# Mutating a helical minibinder against a DUF2007 domain

The surface covered by the binder ran along one helix of a DUF2007 domain-containing protein from a Deltaproteobacteria bacterium and extended to a stretch near its C-terminus. The 81-residue minibinder met this surface with its first two helices and the loop between them. All structures and binding outcomes described here came from computation, not experiment.

Target sequence: MFETLEGVYATGDLFAIEVAKGVLESNGVFARIKEAGASPYPVSVVTGLADRILLTYPESAKRARELLRLAEEDGVLSGGSLLEG

Starting binder: MSEAEREKERQNRQLIKVAQLLQRAAEEHGVPLESLYSLRRLIRYLIRRYQDNPENMRILRELLREADVLVAEGERAAAAQ

Backbone model:
């Protein structure tokens, strides 16, 4: 029922996170976006920090990071940070 | 539902999402030019990934034309500064 998910990419840019998700999904890798500001309460300050995290299953994380690294090298993806497990 | 039908639905949802991202980029002020370039590159990437589905290819090529318009507009705005 509950799944442990692992973060593989972080950015504050909503377009960049959706691009990263698209890269993973088009290669058959599960991806979910976690937004720090999705709380029902006002989040007063998350300034200058990455507030969107791309998650996947732990068993897919190595492949996901490889795909995202290659996408960064190709210029498809930029403006975020790969997260190490 | 078959695996082929599940894959088709996944591709359709992704195309809808890309279309929504383009519309959002067209409506919002201050979208960074780099984000527009990345969105266009995603469309090109998906064209390579989905080339065995002619209807998806037609849609992606139309989305690419729309992305090219947004990029050109963003480049003109940047050059005017």
């Amino acid at each position: 029922m509950f799944e442990t998910l692992e973060g593989v990419y972080a950015t504050g840019d909503l377009f960049a996170i959706e691009v990263a998700k698209g890269v993973l999904e088009s290669n058959g890798v599960f991806a979910r976006i976690k937004e720090a500001g999705a709380s029902p309460y006002p989040v007063s300050v998350v300034t200058g920090l990455a507030d969107r995290i791309l998650l996947t299953y732990p068993e897919s994380a190595k492949r996901a990071r490889e795909l995202l690294r290659l996408a960064e090298e190709d210029g498809v993806l930029s403006g975020g940070s790969l997260l190490e497990g | 539902m078959s695996e082929a039908e599940r894959e088709k639905e996944r591709q359709n949802r992704q195309l809808i999402k890309v279309a929504q991202l383009l519309q959002r980029a067209a409506e919002e002020h201050g979208v960074p030019l780099e984000s527009l370039y990345s969105l266009r590159r995603l469309i090109r990437y998906l064209i390579r990934r989905y080339q065995d589905n002619p209807e998806n290819m037609r849609i992606l090529r139309e989305l690419l034309r729309e992305a090219d318009v947004l990029v050109a507009e963003g480049e003109r705005a940047a050059a005017a500064q």

Each step mutated the current lead, initially the starting binder, and was compared with it.

## Step 1: Q14G

Gln14, in the binder's first helix, hydrogen-bonded to the backbone of target Gly22 and was replaced by glycine. Predicted binding was sharply reduced, and the mutation was dropped. The variant could not be placed reliably on the target. Glycine has no side chain to make that bond and may also have loosened the helix.

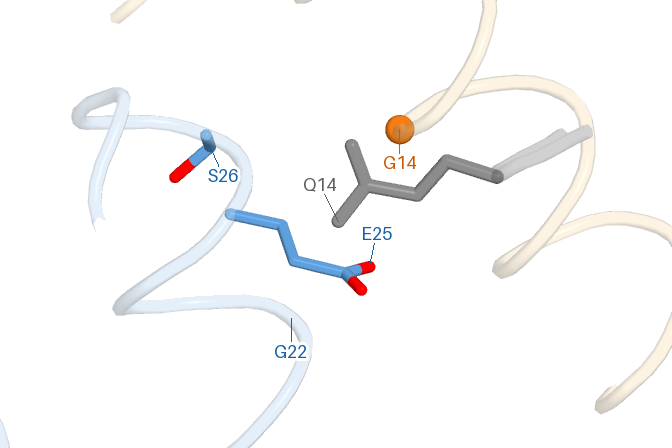
Q14G beside target Gly22, Glu25 and Ser26, with the old side chain in gray, the new in orange and target residues in blue. Dashes in these pictures mark polar contacts in a single prediction; a bond that most other predictions lack is treated as absent in the text.

## Step 2: Q14H and R49V

The same glutamine became histidine, while valine replaced second-helix Arg49, which hydrogen-bonded to target Asn27 and the Ser26 backbone. This variant was expected to be a weaker binder and was set aside. Its position was uncertain. Valine cannot reproduce arginine's hydrogen bonds, though either mutation could have been responsible.

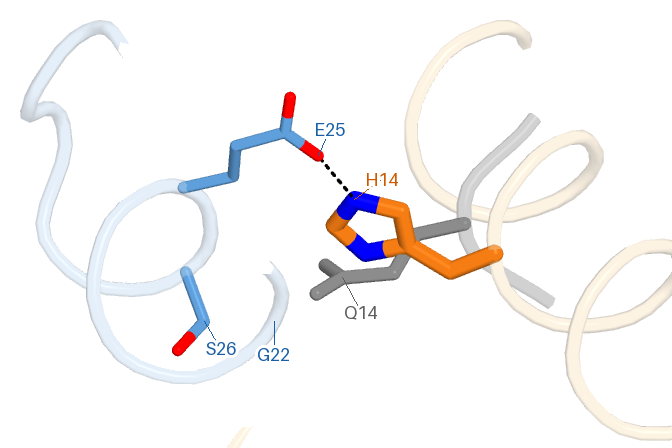
Q14H near target Gly22, Glu25 and Ser26.

## Step 3: S35N and R41K

Both mutations lay in the second helix. Ser35 hydrogen-bonded to target Asp13 and touched Phe15; Arg41 lay against target Gly75 and Val76, bonding to the Gly75 backbone. Predicted binding was reduced, so neither was kept. No dependable arrangement emerged. Both replacements preserved polarity, suggesting that side-chain geometry mattered at one or both sites.

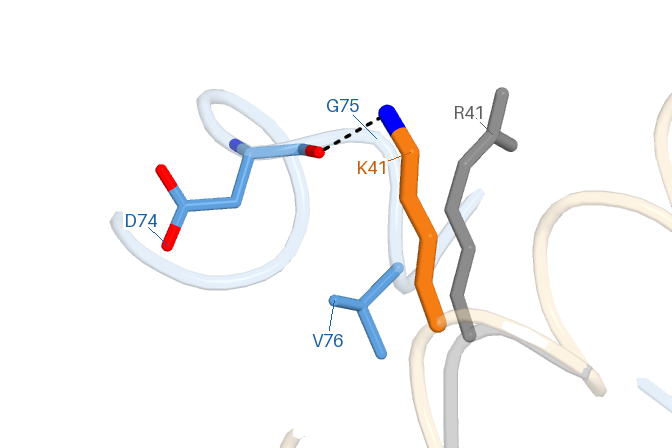
R41K with target Asp74, Gly75 and Val76.

## Step 4: L42F

Leu42, in the second helix, rested on target Val19 and Gly22 and was changed to phenylalanine. Predicted binding improved, and this variant became the current lead. Phe42 kept those contacts and reached target Val23 and Val76, while binder Lys17 settled against Gly22. The larger ring probably filled the nonpolar space that the target's glycine left open.

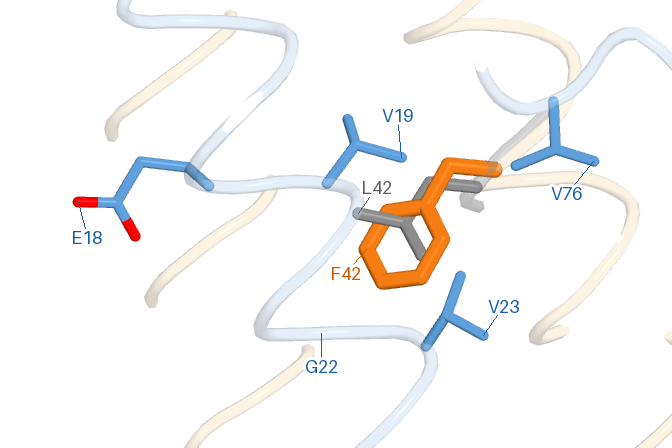
L42F among target Glu18, Val19, Gly22, Val23 and Val76.

## Step 5: A25S

Serine replaced first-helix Ala25, which sat against target Phe15. The result was expected to be a much weaker binder and was discarded. Ser25 still touched Phe15, while binder Lys17 shifted from target Gly22 to Glu18 and binder Gln14 regained its bond to the Gly22 backbone. These contacts did not explain the loss, but burying a hydroxyl against an aromatic ring may have been costly.

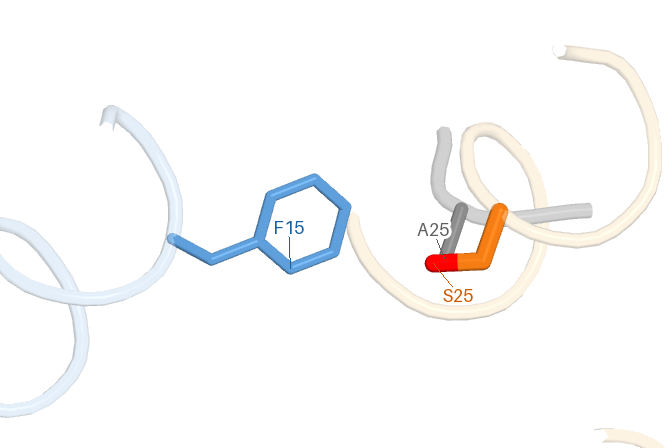
A25S next to target Phe15.

## Step 6: E28L and L46Y

Glu28, in the binder's loop, only grazed target Phe15, and second-helix Leu46 only grazed target Ser26. With leucine and tyrosine in their places, predicted binding was greatly reduced, and the current lead stood. Leu28 lay against Phe15 and Tyr46 hydrogen-bonded to the target's Gly22 backbone, but binder Gln14 and Lys17 both lost contact with Gly22. The bulky tyrosine may have displaced them.

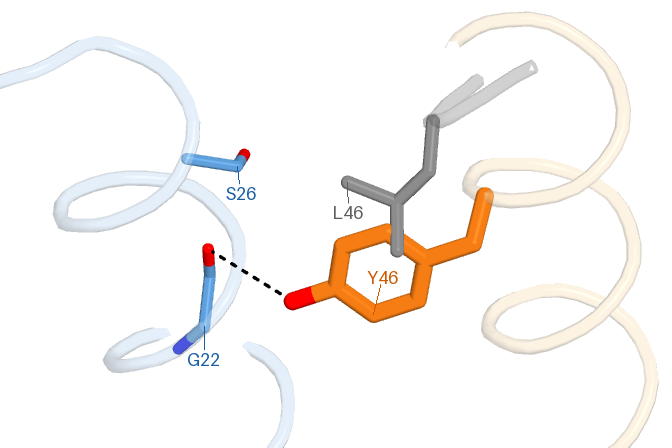
L46Y with target Gly22 and Ser26.

## Step 7: E28R and F42L

Glu28, at the edge of target Phe15, became arginine. Phe42, which covered target Val19, Gly22, Val23 and Val76, reverted to leucine. A large reduction in predicted binding followed, and both mutations were rejected. The complex could not be modelled with confidence. The reversion presumably surrendered the gain of step 4, leaving arginine's contribution unclear.

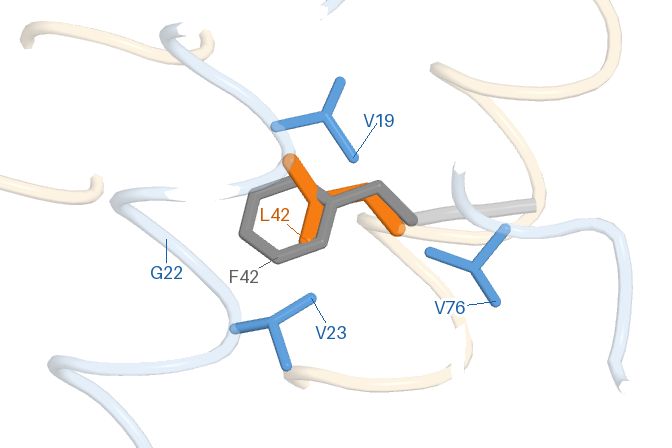
F42L beside target Val19, Gly22, Val23 and Val76.

## Step 8: R24L and L39I

First-helix Arg24, which lay across target Leu14 and Phe15, became leucine. Second-helix Leu39, with no consistent target contact, became isoleucine. The variant was expected to be a stronger binder and took over as the current lead. Leu24 retained both contacts, and Ile39 reached Phe15. A more hydrophobic enclosure of that ring probably helped, though the two mutations were not separated.

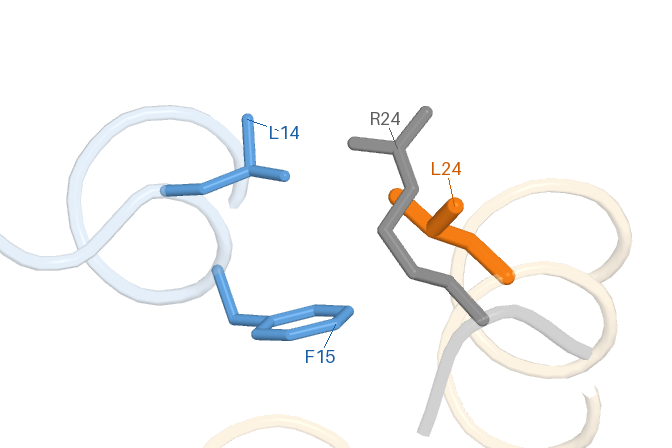
R24L against target Leu14 and Phe15.

## Step 9: E28M and R44G

Methionine replaced loop residue Glu28, and glycine replaced second-helix Arg44; neither old residue touched the target consistently in the current lead. Predicted binding was improved, and both were carried forward. Met28 lay against target Phe15, while Gly44 made no lasting contact. Binder Gln14 gained target Ser26, and binder Leu24 lost target Leu14. Methionine's flexible, nonpolar chain plausibly suited Phe15, but an indirect effect of Gly44 remained possible.

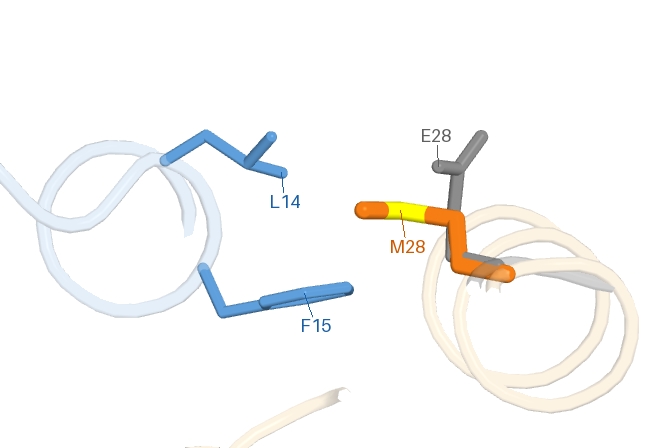
E28M near target Leu14 and Phe15.

## Step 10: E34M and L46F

In the second helix, Glu34, hydrogen-bonded to target Ser78, became methionine, and Leu46, just brushing target Ser26, became phenylalanine. Predicted binding was strongly reduced, so the pair was dropped. Phe46 rested on Ser26, but Met34 had no stable partner. Binder Ser38 and Arg41 lost target Val76, and binder Phe42 lost Val23. Removing the polar anchor, adding bulk at position 46, or both may have shifted the helix.

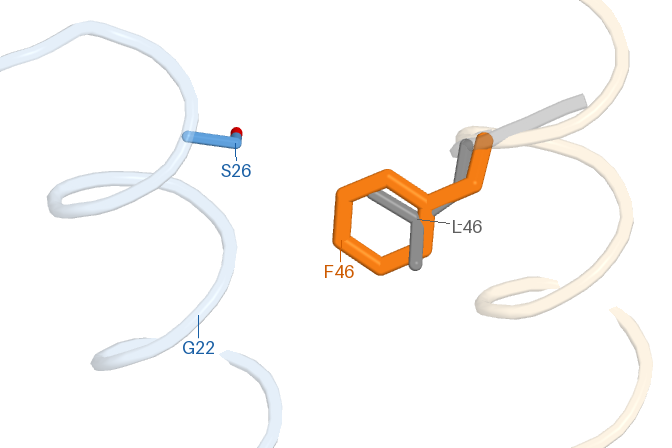
L46F beside target Gly22 and Ser26.

## Step 11: A25K and F42L

Lysine replaced Ala25, against target Phe15, and leucine again replaced Phe42, over the target's valines and Gly22. This combination was expected to be a far weaker binder and was not retained. Its placement was unreliable. Besides the loss of the Phe42 ring, a long, charged side chain probably fitted poorly where even serine had been unfavorable.

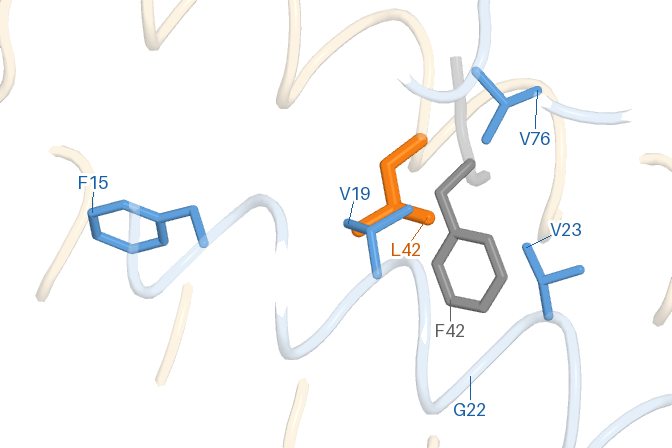
F42L, with the variant overlaid on the earlier design's pose, near target Phe15, Val19, Gly22, Val23 and Val76.

## Step 12: E34D and Y45R

Glu34, bonded to target Ser78, was shortened to aspartate. Arginine replaced second-helix Tyr45, which lay on target Val23 and Val76 and hydrogen-bonded to Asn27. Predicted binding was heavily reduced, and the current lead remained. No trustworthy complex was obtained. Aspartate may have fallen short of Ser78, and arginine may have covered the valines poorly.

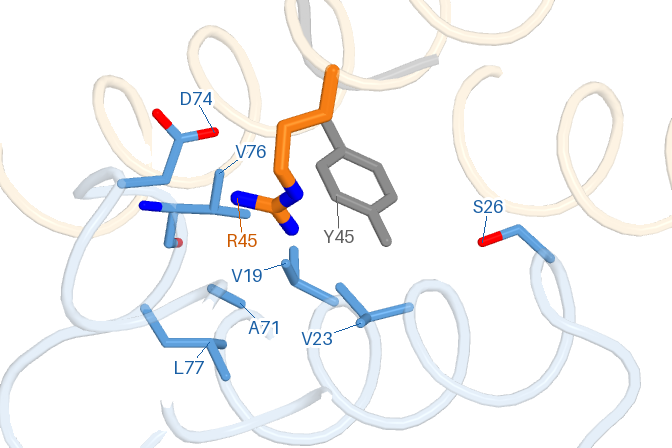
Y45R, superimposed on the earlier design's pose, with target Val19, Val23, Ser26, Ala71, Asp74, Val76 and Leu77.

## Step 13: S38T and A78I

Second-helix Ser38, hydrogen-bonded to the backbone of target Val76, became threonine. Third-helix Ala78, without steady target contact, became isoleucine. Expected to be a stronger binder, this variant became the current lead. Thr38 exchanged the hydrogen bond for contacts with target Ala16 and Val19, Ile78 stayed off the interface, and binder Gln14 lost target Ser26. Threonine's extra methyl group offered a likely explanation, although it was not tested alone.

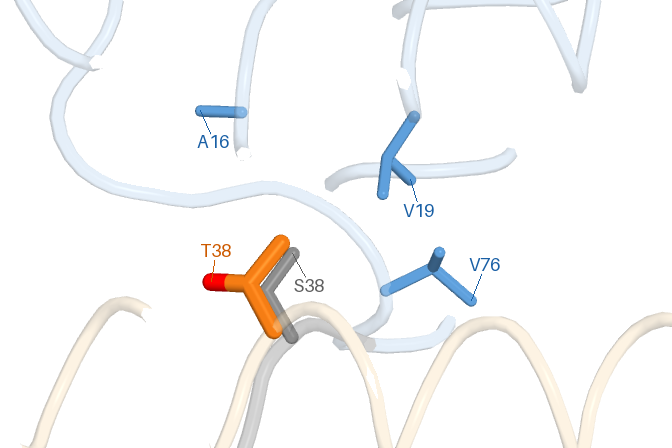
S38T among target Ala16, Val19 and Val76.

## Step 14: Y45D

Tyr45, spanning target Val23, Val76 and Asn27, was changed to aspartate. The reduction in predicted binding was large, and tyrosine was kept. The variant had no well-defined position on the target. Like arginine earlier, aspartate put a charge where a ring had covered nonpolar residues, and it was probably too short to reach Asn27.

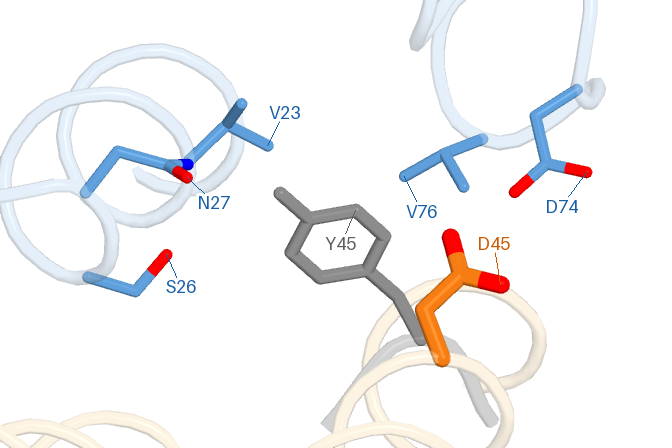
Y45D, laid over the earlier design's pose, with target Val23, Ser26, Asn27, Asp74 and Val76.

## Step 15: S35N

Ser35, which bonded to target Asp13 and touched Phe15, became asparagine, this time alone. Predicted binding was reduced, and serine stayed. Asn35 preserved both interactions, so the contacts gave no explanation. The larger amide may have fitted less comfortably, consistent with step 3.

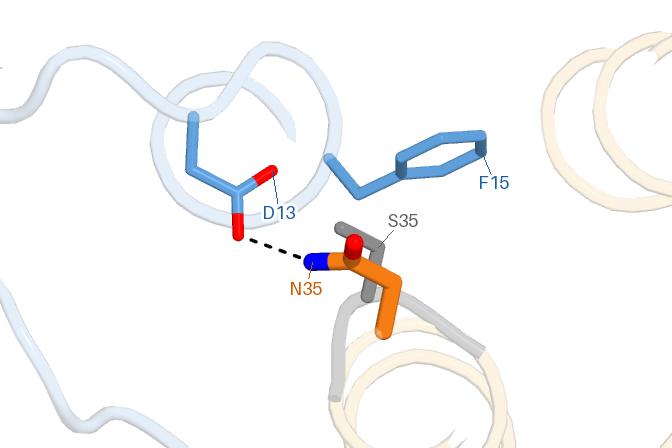
S35N beside target Asp13 and Phe15.

## Step 16: L21I and F42I

Isoleucine replaced both first-helix Leu21, against target Phe15 and Glu18, and Phe42, then against target Val19, Gly22 and Val23. The variant was expected to be a much weaker binder and was rejected. It could not be positioned with confidence. Branching near the backbone may have hindered either helix, and isoleucine, like leucine, probably underfilled the space at position 42.

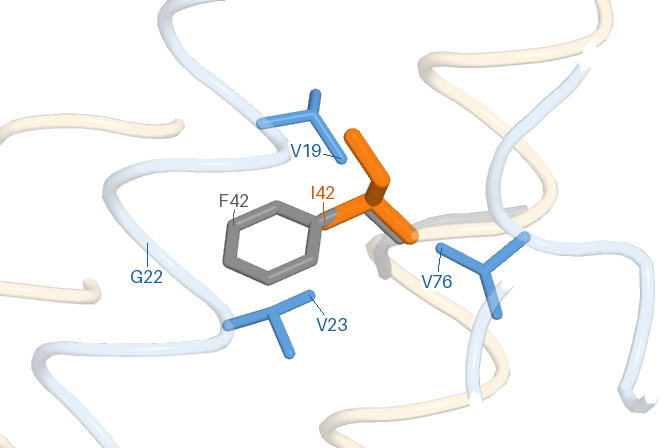
F42I, overlaid on the earlier design's pose, with target Val19, Gly22, Val23 and Val76.

## Step 17: R48M and R49V

In the second helix, Arg48, which skimmed target Asp74 and Val76, became methionine. Arg49, bonded to target Asn27 and the Ser26 backbone, became valine. Predicted binding was reduced, and neither mutation was adopted. Neither new residue held a consistent target contact. Losing Arg49's hydrogen bonds was the likelier cause, though valine was never tested alone.

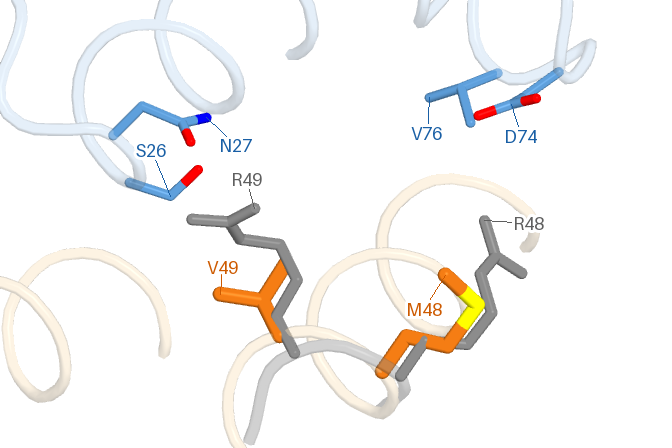
R49V and R48M near target Ser26, Asn27, Asp74 and Val76.

## The resulting design and the target's preferences

The best design came from step 13 and carried R24L, E28M, S38T, L39I, L42F, R44G and A78I. Its interface was modelled with confidence, and its predicted binding was greatly improved over the start.

Final binder: MSEAEREKERQNRQLIKVAQLLQLAAEMHGVPLESLYTIRRFIGYLIRRYQDNPENMRILRELLREADVLVAEGERAIAAQ

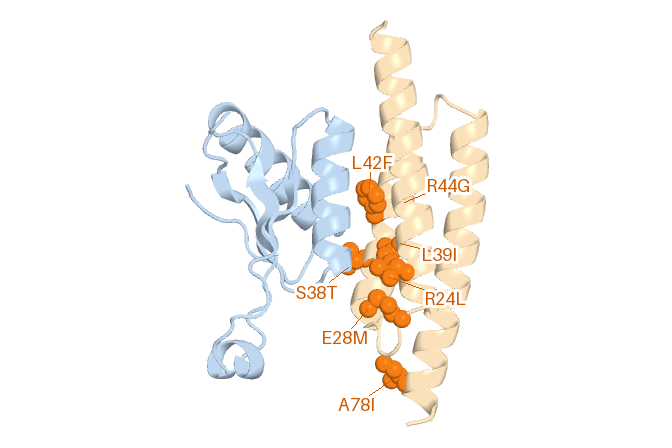
The final complex, with the target pale blue, the binder pale orange and side chains that differ from the start as orange spheres.

The predictions favored a nonpolar enclosure for target Phe15, formed by binder Leu21, Leu24, Ala25, Met28, Val31 and Ile39, with position 25 kept small and nonpolar. Over the target's Val19, Gly22, Val23 and Val76, they favored aromatic rings at binder positions 42 and 45, with Thr38 alongside.

Polar binder residues bordered these patches: Gln14 bonded to target Glu25, Lys17 to Glu18, Glu34 to Ser78, Ser35 to Asp13, Arg41 to the Gly75 backbone, and Tyr45 and Arg49 to Asn27.

Single mutations argued against glycine at binder position 14, serine at 25, asparagine at 35 and aspartate at 45. Paired mutations suggested, less firmly, avoiding smaller aliphatic residues at 42, aromatic bulk at 46, and the loss of Glu34 or Arg49.